Student: What surface does this nanobody cover? The target is a tRNA-binding domain-containing protein from Porphyridiaceae.

Target sequence: MYGFVSAGVLGGAARSSLVLSARCSTSILRSRSQRTHLIVRQMCEASGESDENKVQVVDRNYEEELPLTELSRLEIRVGKVVECERHPDADTLYVEKVDVGEDEPRTIVSGLVNFMSQEELNGRTVIVLCNLKPRAMRGIKSHGMLLCASNEDHTKVDPLTAPPDAAIGSLITFEGHRAAPMDAGNRASKAFDKVASEFNTDADGIARFNATPFMTEAGACYSPAKLQGSVS

Starting nanobody: QVQLVESGGGLVQPGGSLRLSCVASGFTGSKKSINWFRQAPGKEREFVAGVRGFSDAIYYADSVKGRFTVSRDDAKNTVYLQMNSLKPEDTGVYYCKRRRRGSSGDLWGQGTQVTVSS

Folding the sequences together gives this model.
Amino acid sequence: MYGFVSAGVLGGAARSSLVLSARCSTSILRSRSQRTHLIVRQMCEASGESDENKVQVVDRNYEEELPLTELSRLEIRVGKVVECERHPDADTLYVEKVDVGEDEPRTIVSGLVNFMSQEELNGRTVIVLCNLKPRAMRGIKSHGMLLCASNEDHTKVDPLTAPPDAAIGSLITFEGHRAAPMDAGNRASKAFDKVASEFNTDADGIARFNATPFMTEAGACYSPAKLQGSVS
Amino acid sequence: QVQLVESGGGLVQPGGSLRLSCVASGFTGSKKSINWFRQAPGKEREFVAGVRGFSDAIYYADSVKGRFTVSRDDAKNTVYLQMNSLKPEDTGVYYCKRRRRGSSGDLWGQGTQVTVSS
């Protein structure tokens, strides 16, 4: 049964029930975290795939109401180390191939030789900052940074990881911040410089920006060694 | 021009099986990395399973290991999700996703409904 077409109720409702057909009535728009339930309305009208309006990714931090901050600009993702070798020209560096959900793994160079073995790092789920400007490290270009917890004097370093059911390539989100990562380059690097001092792990090893956890769809990222300190 | 299209969803009884397909069109070149996600009403999307193009490695969420199997047919640019021993908690819209490098590189299909009714 089709309900009344009442124009009266404009107060309160950010989303007008008037946009609903009788068949698409209210249930589609609701489940919604405001942004997430709205992906369903886009599906009813989809046409061009280049616009991506048909199926918006349902992520709790893509909401239009959430502020754009420096943190919003960062592309931080769940990755998996699929190869790990010593750097041929540097005693303290590994060269990793890291799957971040793309069609090819990334080459990443990290300074972890003095803190963990190649066997410990190979196969490990890691957290990757993907959109810094790529830079060469002793002749090998690095296309990301493994985010690691470290104690105050840097005698211990432990790469962050994600809960087991987090998908490789999942975007790390921060409650209260819109997820709007930018392409790799100088602007993203500057955004990282502005927020990096606020990245930390708590006493249980939970990775945070200030008090806000690094989140995946499967839960918070953390240091498996429960290392409390800074993250970089 | 590039797109992912899911199909094969439907209504099935607990213990039953379905095979979902994800067809990638408009793509050229090597194998694609494809992840399957699902979304139940009122919940956020969750990872189900995925396959990497560069290595054919397959990953499963713990909740589906042993029941779901991913496979691919490269000649048809299709990735399959075989779902066996289905449970009511598997109900939801199933999406395939391909991640490309860059901030706008995630590509999602429109989804296919799976309903497991007890």

Tutor: It covers a patch of strands and loops. The target's acidic D99, E102, D103 and E104 lie near its basic R77 and R106, with nonpolar A167 and I168 and acidic D183 also in reach. Every structure and outcome here is computed, and none comes from measurement.

Student: The first mutant has K32->Y in CDR1 and F54->K in CDR2. Binder K32 grazes target D103, while F54 rests against target D99, E104 and P105. What happens?

Tutor: It is expected to be a much weaker binder, and it has no reliable docked position. Losing the ring at 54 may matter, but the two substitutions cannot be separated.

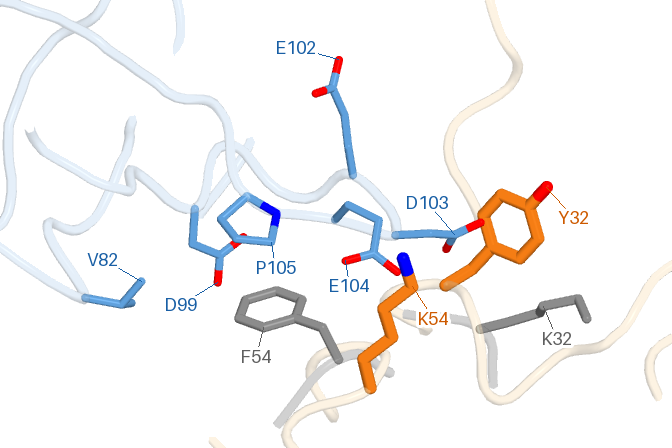
F54->K and K32->Y laid onto the parent's pose near target D99, D103 and P105, with old side chains gray, new ones orange and target residues blue. Here and below, any dashes link polar atoms that lie close in one sampled model; the description keeps to bonds found in a majority of the models.

Student: What about G102->S in CDR3? The glycine only brushes target E75 and D183.

Tutor: That is expected to be an equally strong binder, more or less. The nanobody moves a little and serine just skims D183, so it seems to add nothing useful. The starting design remains the parent.

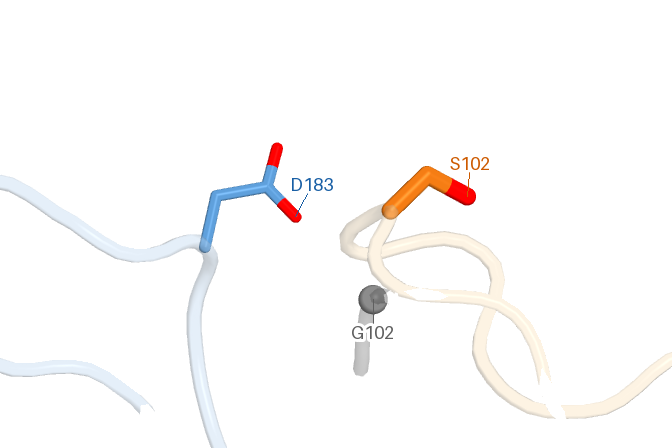
G102->S beside target D183.

Student: Next, F54->Y comes with R99->D in CDR3. Binder R99 forms salt bridges with target E75 and E102, hydrogen-bonds to the V100 backbone and lies against R77, G101 and E102, near like-charged R77 and R106.

Tutor: A far weaker binder is expected, with no dependable placement on the target. Aspartate would bring negative charge toward the target's glutamates, a plausible cause, though position 54 changes too.

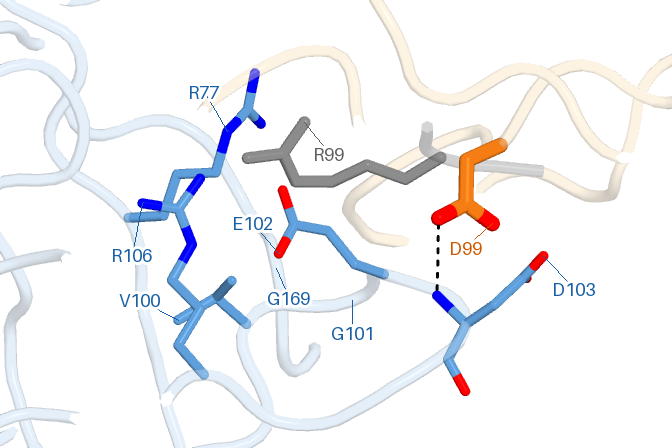
R99->D among target R77, G101, E102 and R106.

Student: And F54->Y with S103->A? Binder S103, in CDR3, hydrogen-bonds to target D183 through both backbone and side chain.

Tutor: This mutant is expected to be a stronger binder and becomes the parent. In a shifted pose, Y54 lies against target V82, D99 and P105 and hydrogen-bonds to D99, while binder R52 loses its packing there. A103 keeps the backbone bond and nestles against target M182 and D183. Either substitution could supply the gain. Since tyrosine is tolerated here, R99->D looks like the earlier culprit.

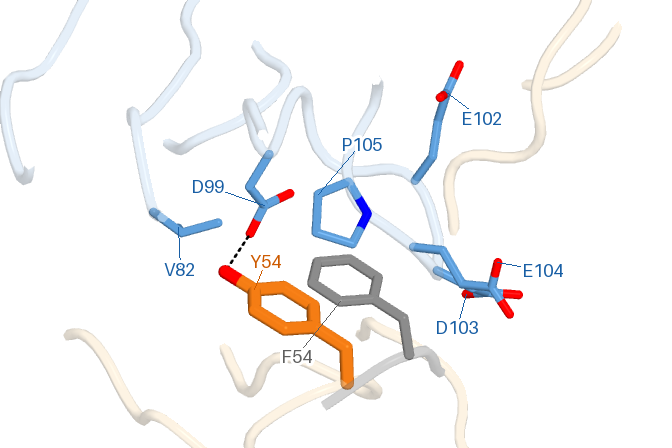
F54->Y near target V82, D99 and P105.

Student: Suppose Y54->F removes that hydroxyl, together with S33->R in CDR1. Binder S33 hydrogen-bonds to the backbone of target E102, and its own backbone bonds to D103.

Tutor: The pair is expected to make a much weaker binder, with no credible complex. Phenylalanine allows docking in the starting design, so suspicion falls on arginine, which may be too large so near the target's backbone.

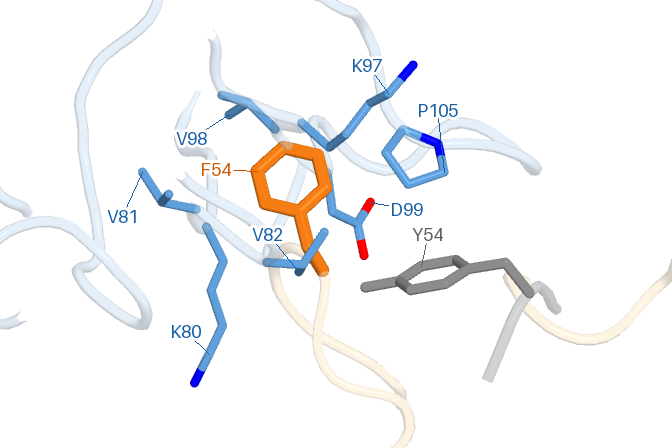
Y54->F laid onto the parent's pose near target V82, D99 and P105.

Student: How about G53->L in CDR2 with K97->G in CDR3? Binder G53 lightly touches target D103, and K97 sits near the like charge of target R77.

Tutor: It is expected to be a far weaker binder, and its docking is uncertain. Leucine might crowd the acidic loop, or glycine might loosen the base of CDR3. This mutant cannot tell us which.

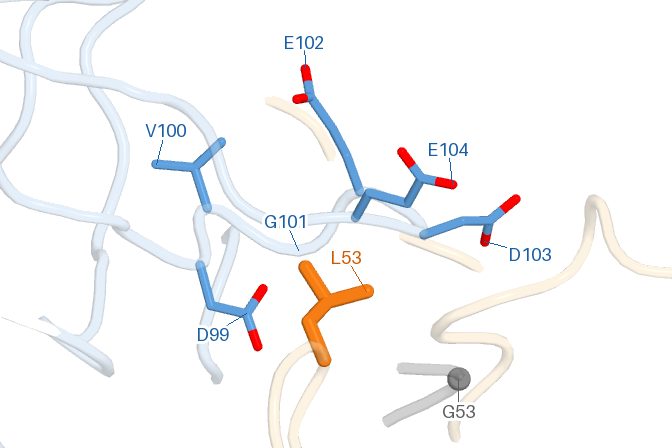
G53->L laid onto the parent's pose beside target residues D99 to E104.

Student: Then S104->G, in CDR3. The serine has no lasting contact with the target.

Tutor: A stronger binder is expected, and G104 is carried forward. The pose adjusts, but glycine makes no lasting contact either, so contacts don't explain the gain. Perhaps its backbone freedom helps the loop settle.

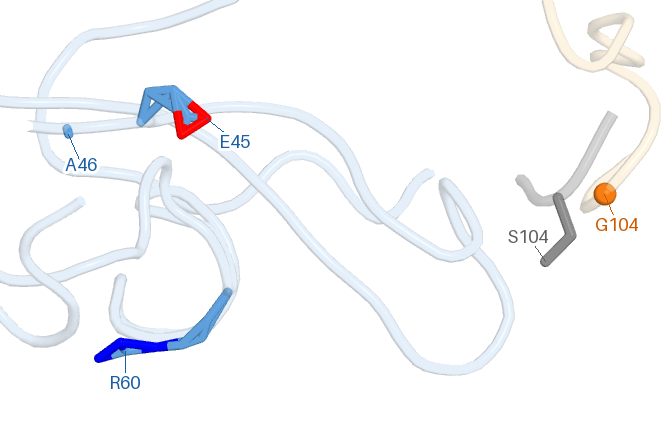
S104->G with target E45, A46 and R60.

Student: What does Y54->Q do? The tyrosine has its hydrogen bond to target D99 and lies against V82, D99 and P105.

Tutor: It gives what is expected to be a much weaker binder. Glutamine lies against target D103 and E104 instead, with a backbone-to-backbone bond to D103. As the nanobody shifts, new hydrogen bonds appear, including binder Y59 to target D99, but Y59 leaves target K80 and binder D62 loses its bond to target D165. Polar contacts apparently cannot replace the ring's broad surface.

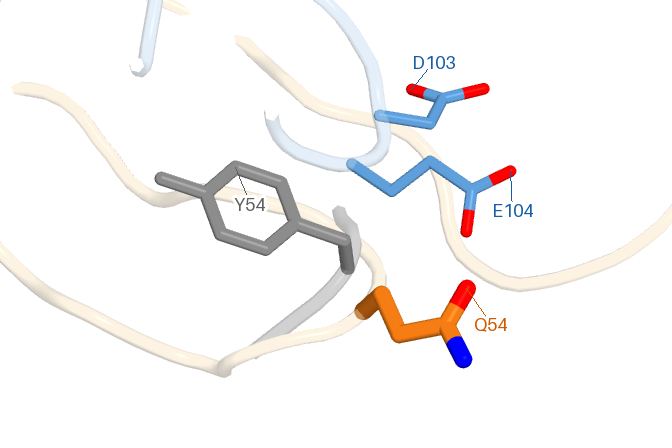
Y54->Q near target D103 and E104, with the old binder laid onto the new pose.

Student: Now R101->E in CDR3. The arginine forms a salt bridge with target E102 but also lies against positively charged R106.

Tutor: This is expected to be a far weaker binder. Glutamate finds no stable partner, and binder Y54 slips off target V82. The pairing with E102 probably matters more than any repulsion from R106.

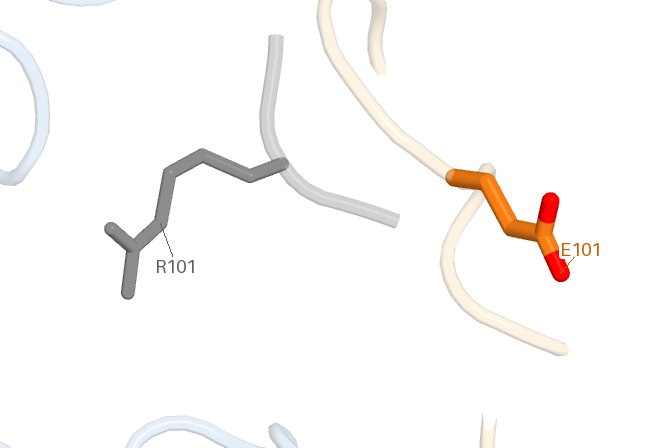
R101->E, with the old binder laid onto the new pose and no target residue near enough to draw.

Student: And K32->R alone, where the lysine just reaches target D103?

Tutor: Although the charge is unchanged, it is expected to be a much weaker binder. Arginine also only grazes D103, while the pose moves and binder A103 loses its packing against target D183. Those small changes do not explain so large a drop.

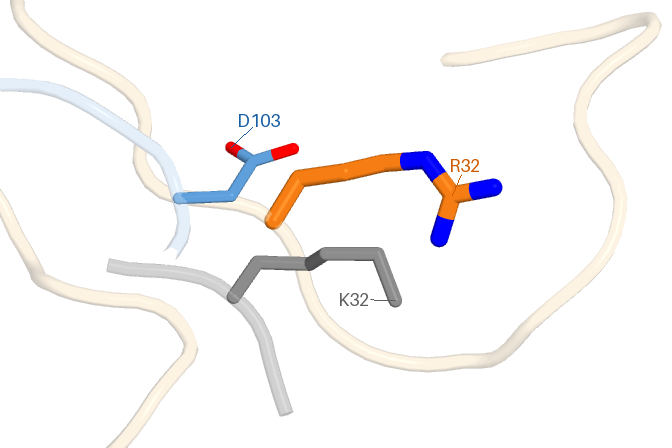
K32->R beside target D103.

Student: What about A103->R? The alanine sits against target M182 and D183 and bonds to D183 through its backbone.

Tutor: A weaker binder is expected. Arginine keeps the backbone bond and forms a salt bridge with D183, but the close packing goes as the pose shifts. An exposed salt bridge may not repay the cost of accommodating a long side chain.

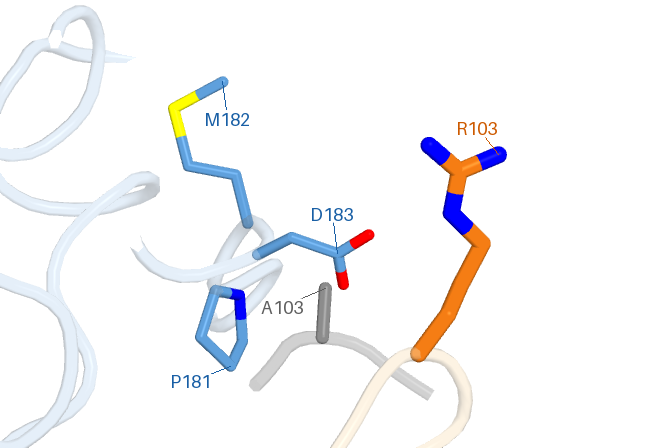
A103->R near target P181, M182 and D183.

Student: Next are I58->T in CDR2 and R99->I. Binder I58 has no regular target contact. In this parent, R99 pairs with target E75 and lies against R77, G101 and E102, close to the charges of R77 and R106.

Tutor: The mutant is expected to be a stronger binder, so both substitutions join the parent. T58 stays out of contact, while I99 fits against target R77, G101, E102 and G169. With the shift, binder F37 reaches target E217 and the binder's G102 backbone bonds to target E75, though R101 and A103 lose some packing. A nonpolar side chain may suit this spot between opposite charges, where either arginine or aspartate meets repulsion. Still, T58 could contribute.

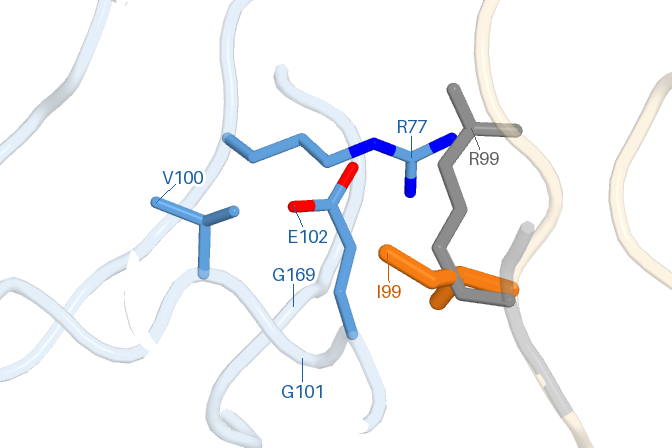
R99->I among target R77, G101, E102 and G169, with the old binder laid onto the new pose.

Student: What happens with K97->N alone? The lysine's only notable neighbor on the target is like-charged R77.

Tutor: It is expected to be a far weaker binder. Asparagine makes no persistent contact, and the nanobody docks differently. Contacts don't account for this. The lysine may support CDR3's shape, which would also fit the mutant containing K97->G.

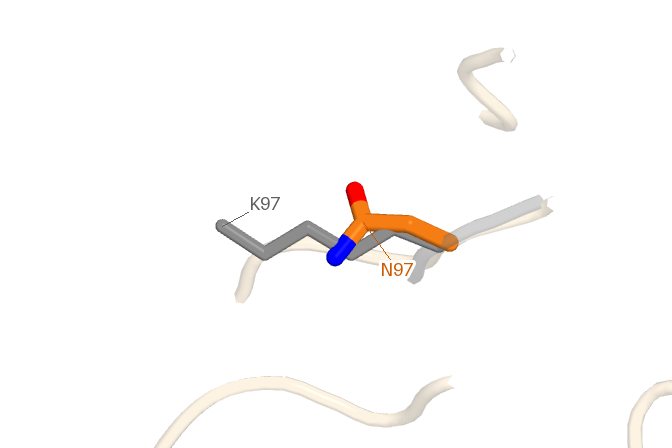
K97->N, with the old binder laid onto the new pose and no target residue within drawing range.

Student: And A103->N? Here the alanine offers only its backbone bond to target D183.

Tutor: Expect a binder of similar strength, so the parent stays. Asparagine preserves that bond. Binder R101 regains its packing against target R106, while binder G102 loses its bond to target E75, perhaps an even trade.

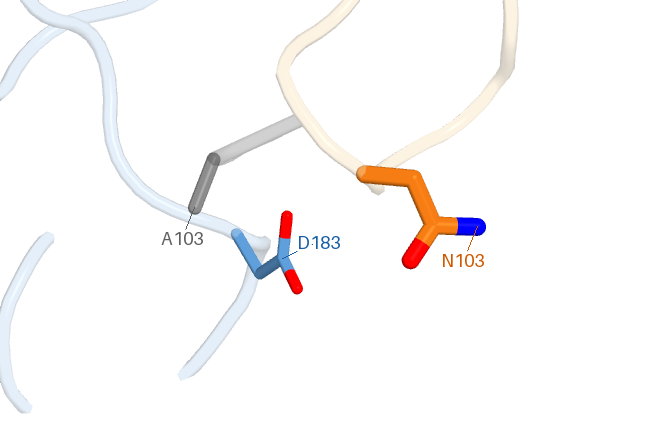
A103->N beside target D183, with the old binder laid onto the new pose.

Student: How does R100->K fare? This CDR3 arginine bonds to target R77 through its backbone.

Tutor: It too is expected to be a comparable binder, and it is not kept. Lysine merely brushes target E102. The bond from binder G102 to target E75 goes, but binder R101 and A103 settle against target R106 and D183, respectively, which may compensate.

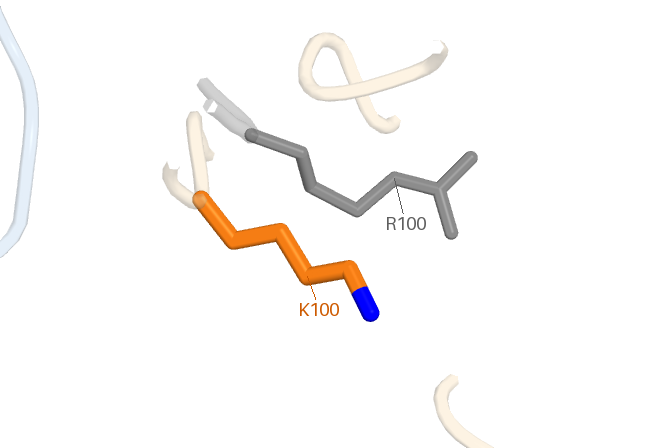
R100->K, with the old binder laid onto the new pose and no target residue close enough to show.

Student: What about S33->V with G102->Y? Binder S33 bonds to target E102 and D103, and the G102 backbone bonds to target E75.

Tutor: Together they are expected to give a much weaker binder. Valine touches E102 and D103 and keeps the backbone bond, but lacks the hydroxyl that bonds to E102. Tyrosine loses E75 and only skims target D183. The shifted nanobody gains contacts, including a salt bridge from its R45 to target D59, but its N35 lets go of target I168 and its R52 of target D99. Losing serine's hydroxyl would fit the S33->R mutant too, though neither isolates it.

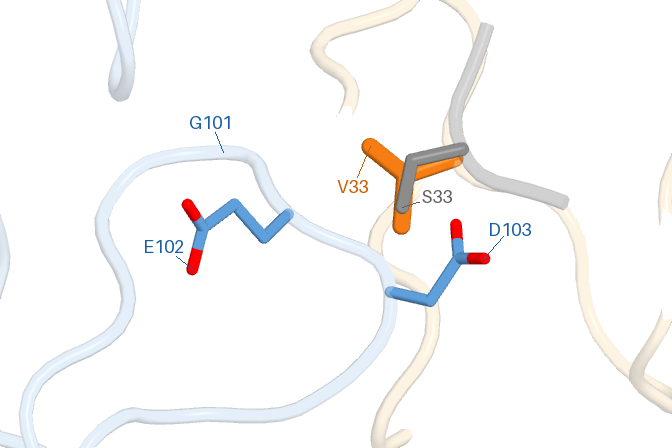
S33->V beside target G101, E102 and D103.

Student: Which design comes out best overall?

Tutor: The one carrying F54->Y, I58->T, R99->I, S103->A and S104->G. It is expected to be a much stronger binder than the start, with a confidently predicted interface.

Final sequence: QVQLVESGGGLVQPGGSLRLSCVASGFTGSKKSINWFRQAPGKEREFVAGVRGYSDATYYADSVKGRFTVSRDDAKNTVYLQMNSLKPEDTGVYYCKRIRRGAGGDLWGQGTQVTVSS

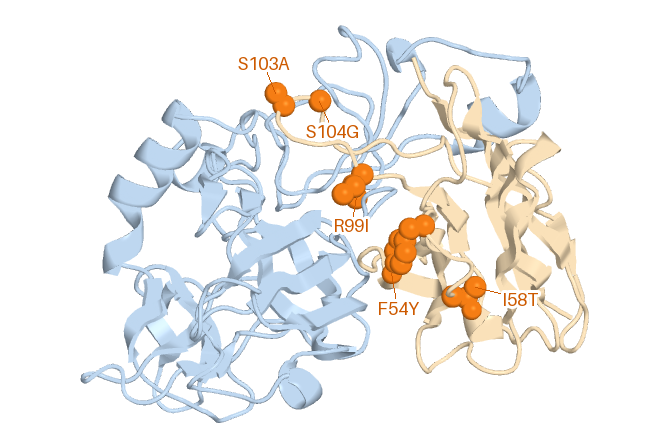
The whole final complex, with the target pale blue, the binder pale orange and side chains that differ from the start as orange spheres.

Student: So what does this target want from a binder?

Tutor: The predictions favor a binder that grips the acidic stretch. Its R52, R98 and R101 pair with target D99, D103 and E102, respectively, while S33 bonds to the loop and an aromatic ring at 54 covers target D99 and P105. Binder F37, F47 and Y59 cover the nonpolar A167 and I168, and binder D106 pairs with target R77, though these positions go untested.

In CDR3, they favor glycine at 104, a modest side chain at 103 with its backbone bonded to target D183, and probably a nonpolar one at 99. They argue against acidic residues at binder 101 and probably 99, glutamine at 54, arginine at 103 and, less certainly, replacing S33. They also favor keeping binder K32 and K97, even though their contacts with the target look unimportant.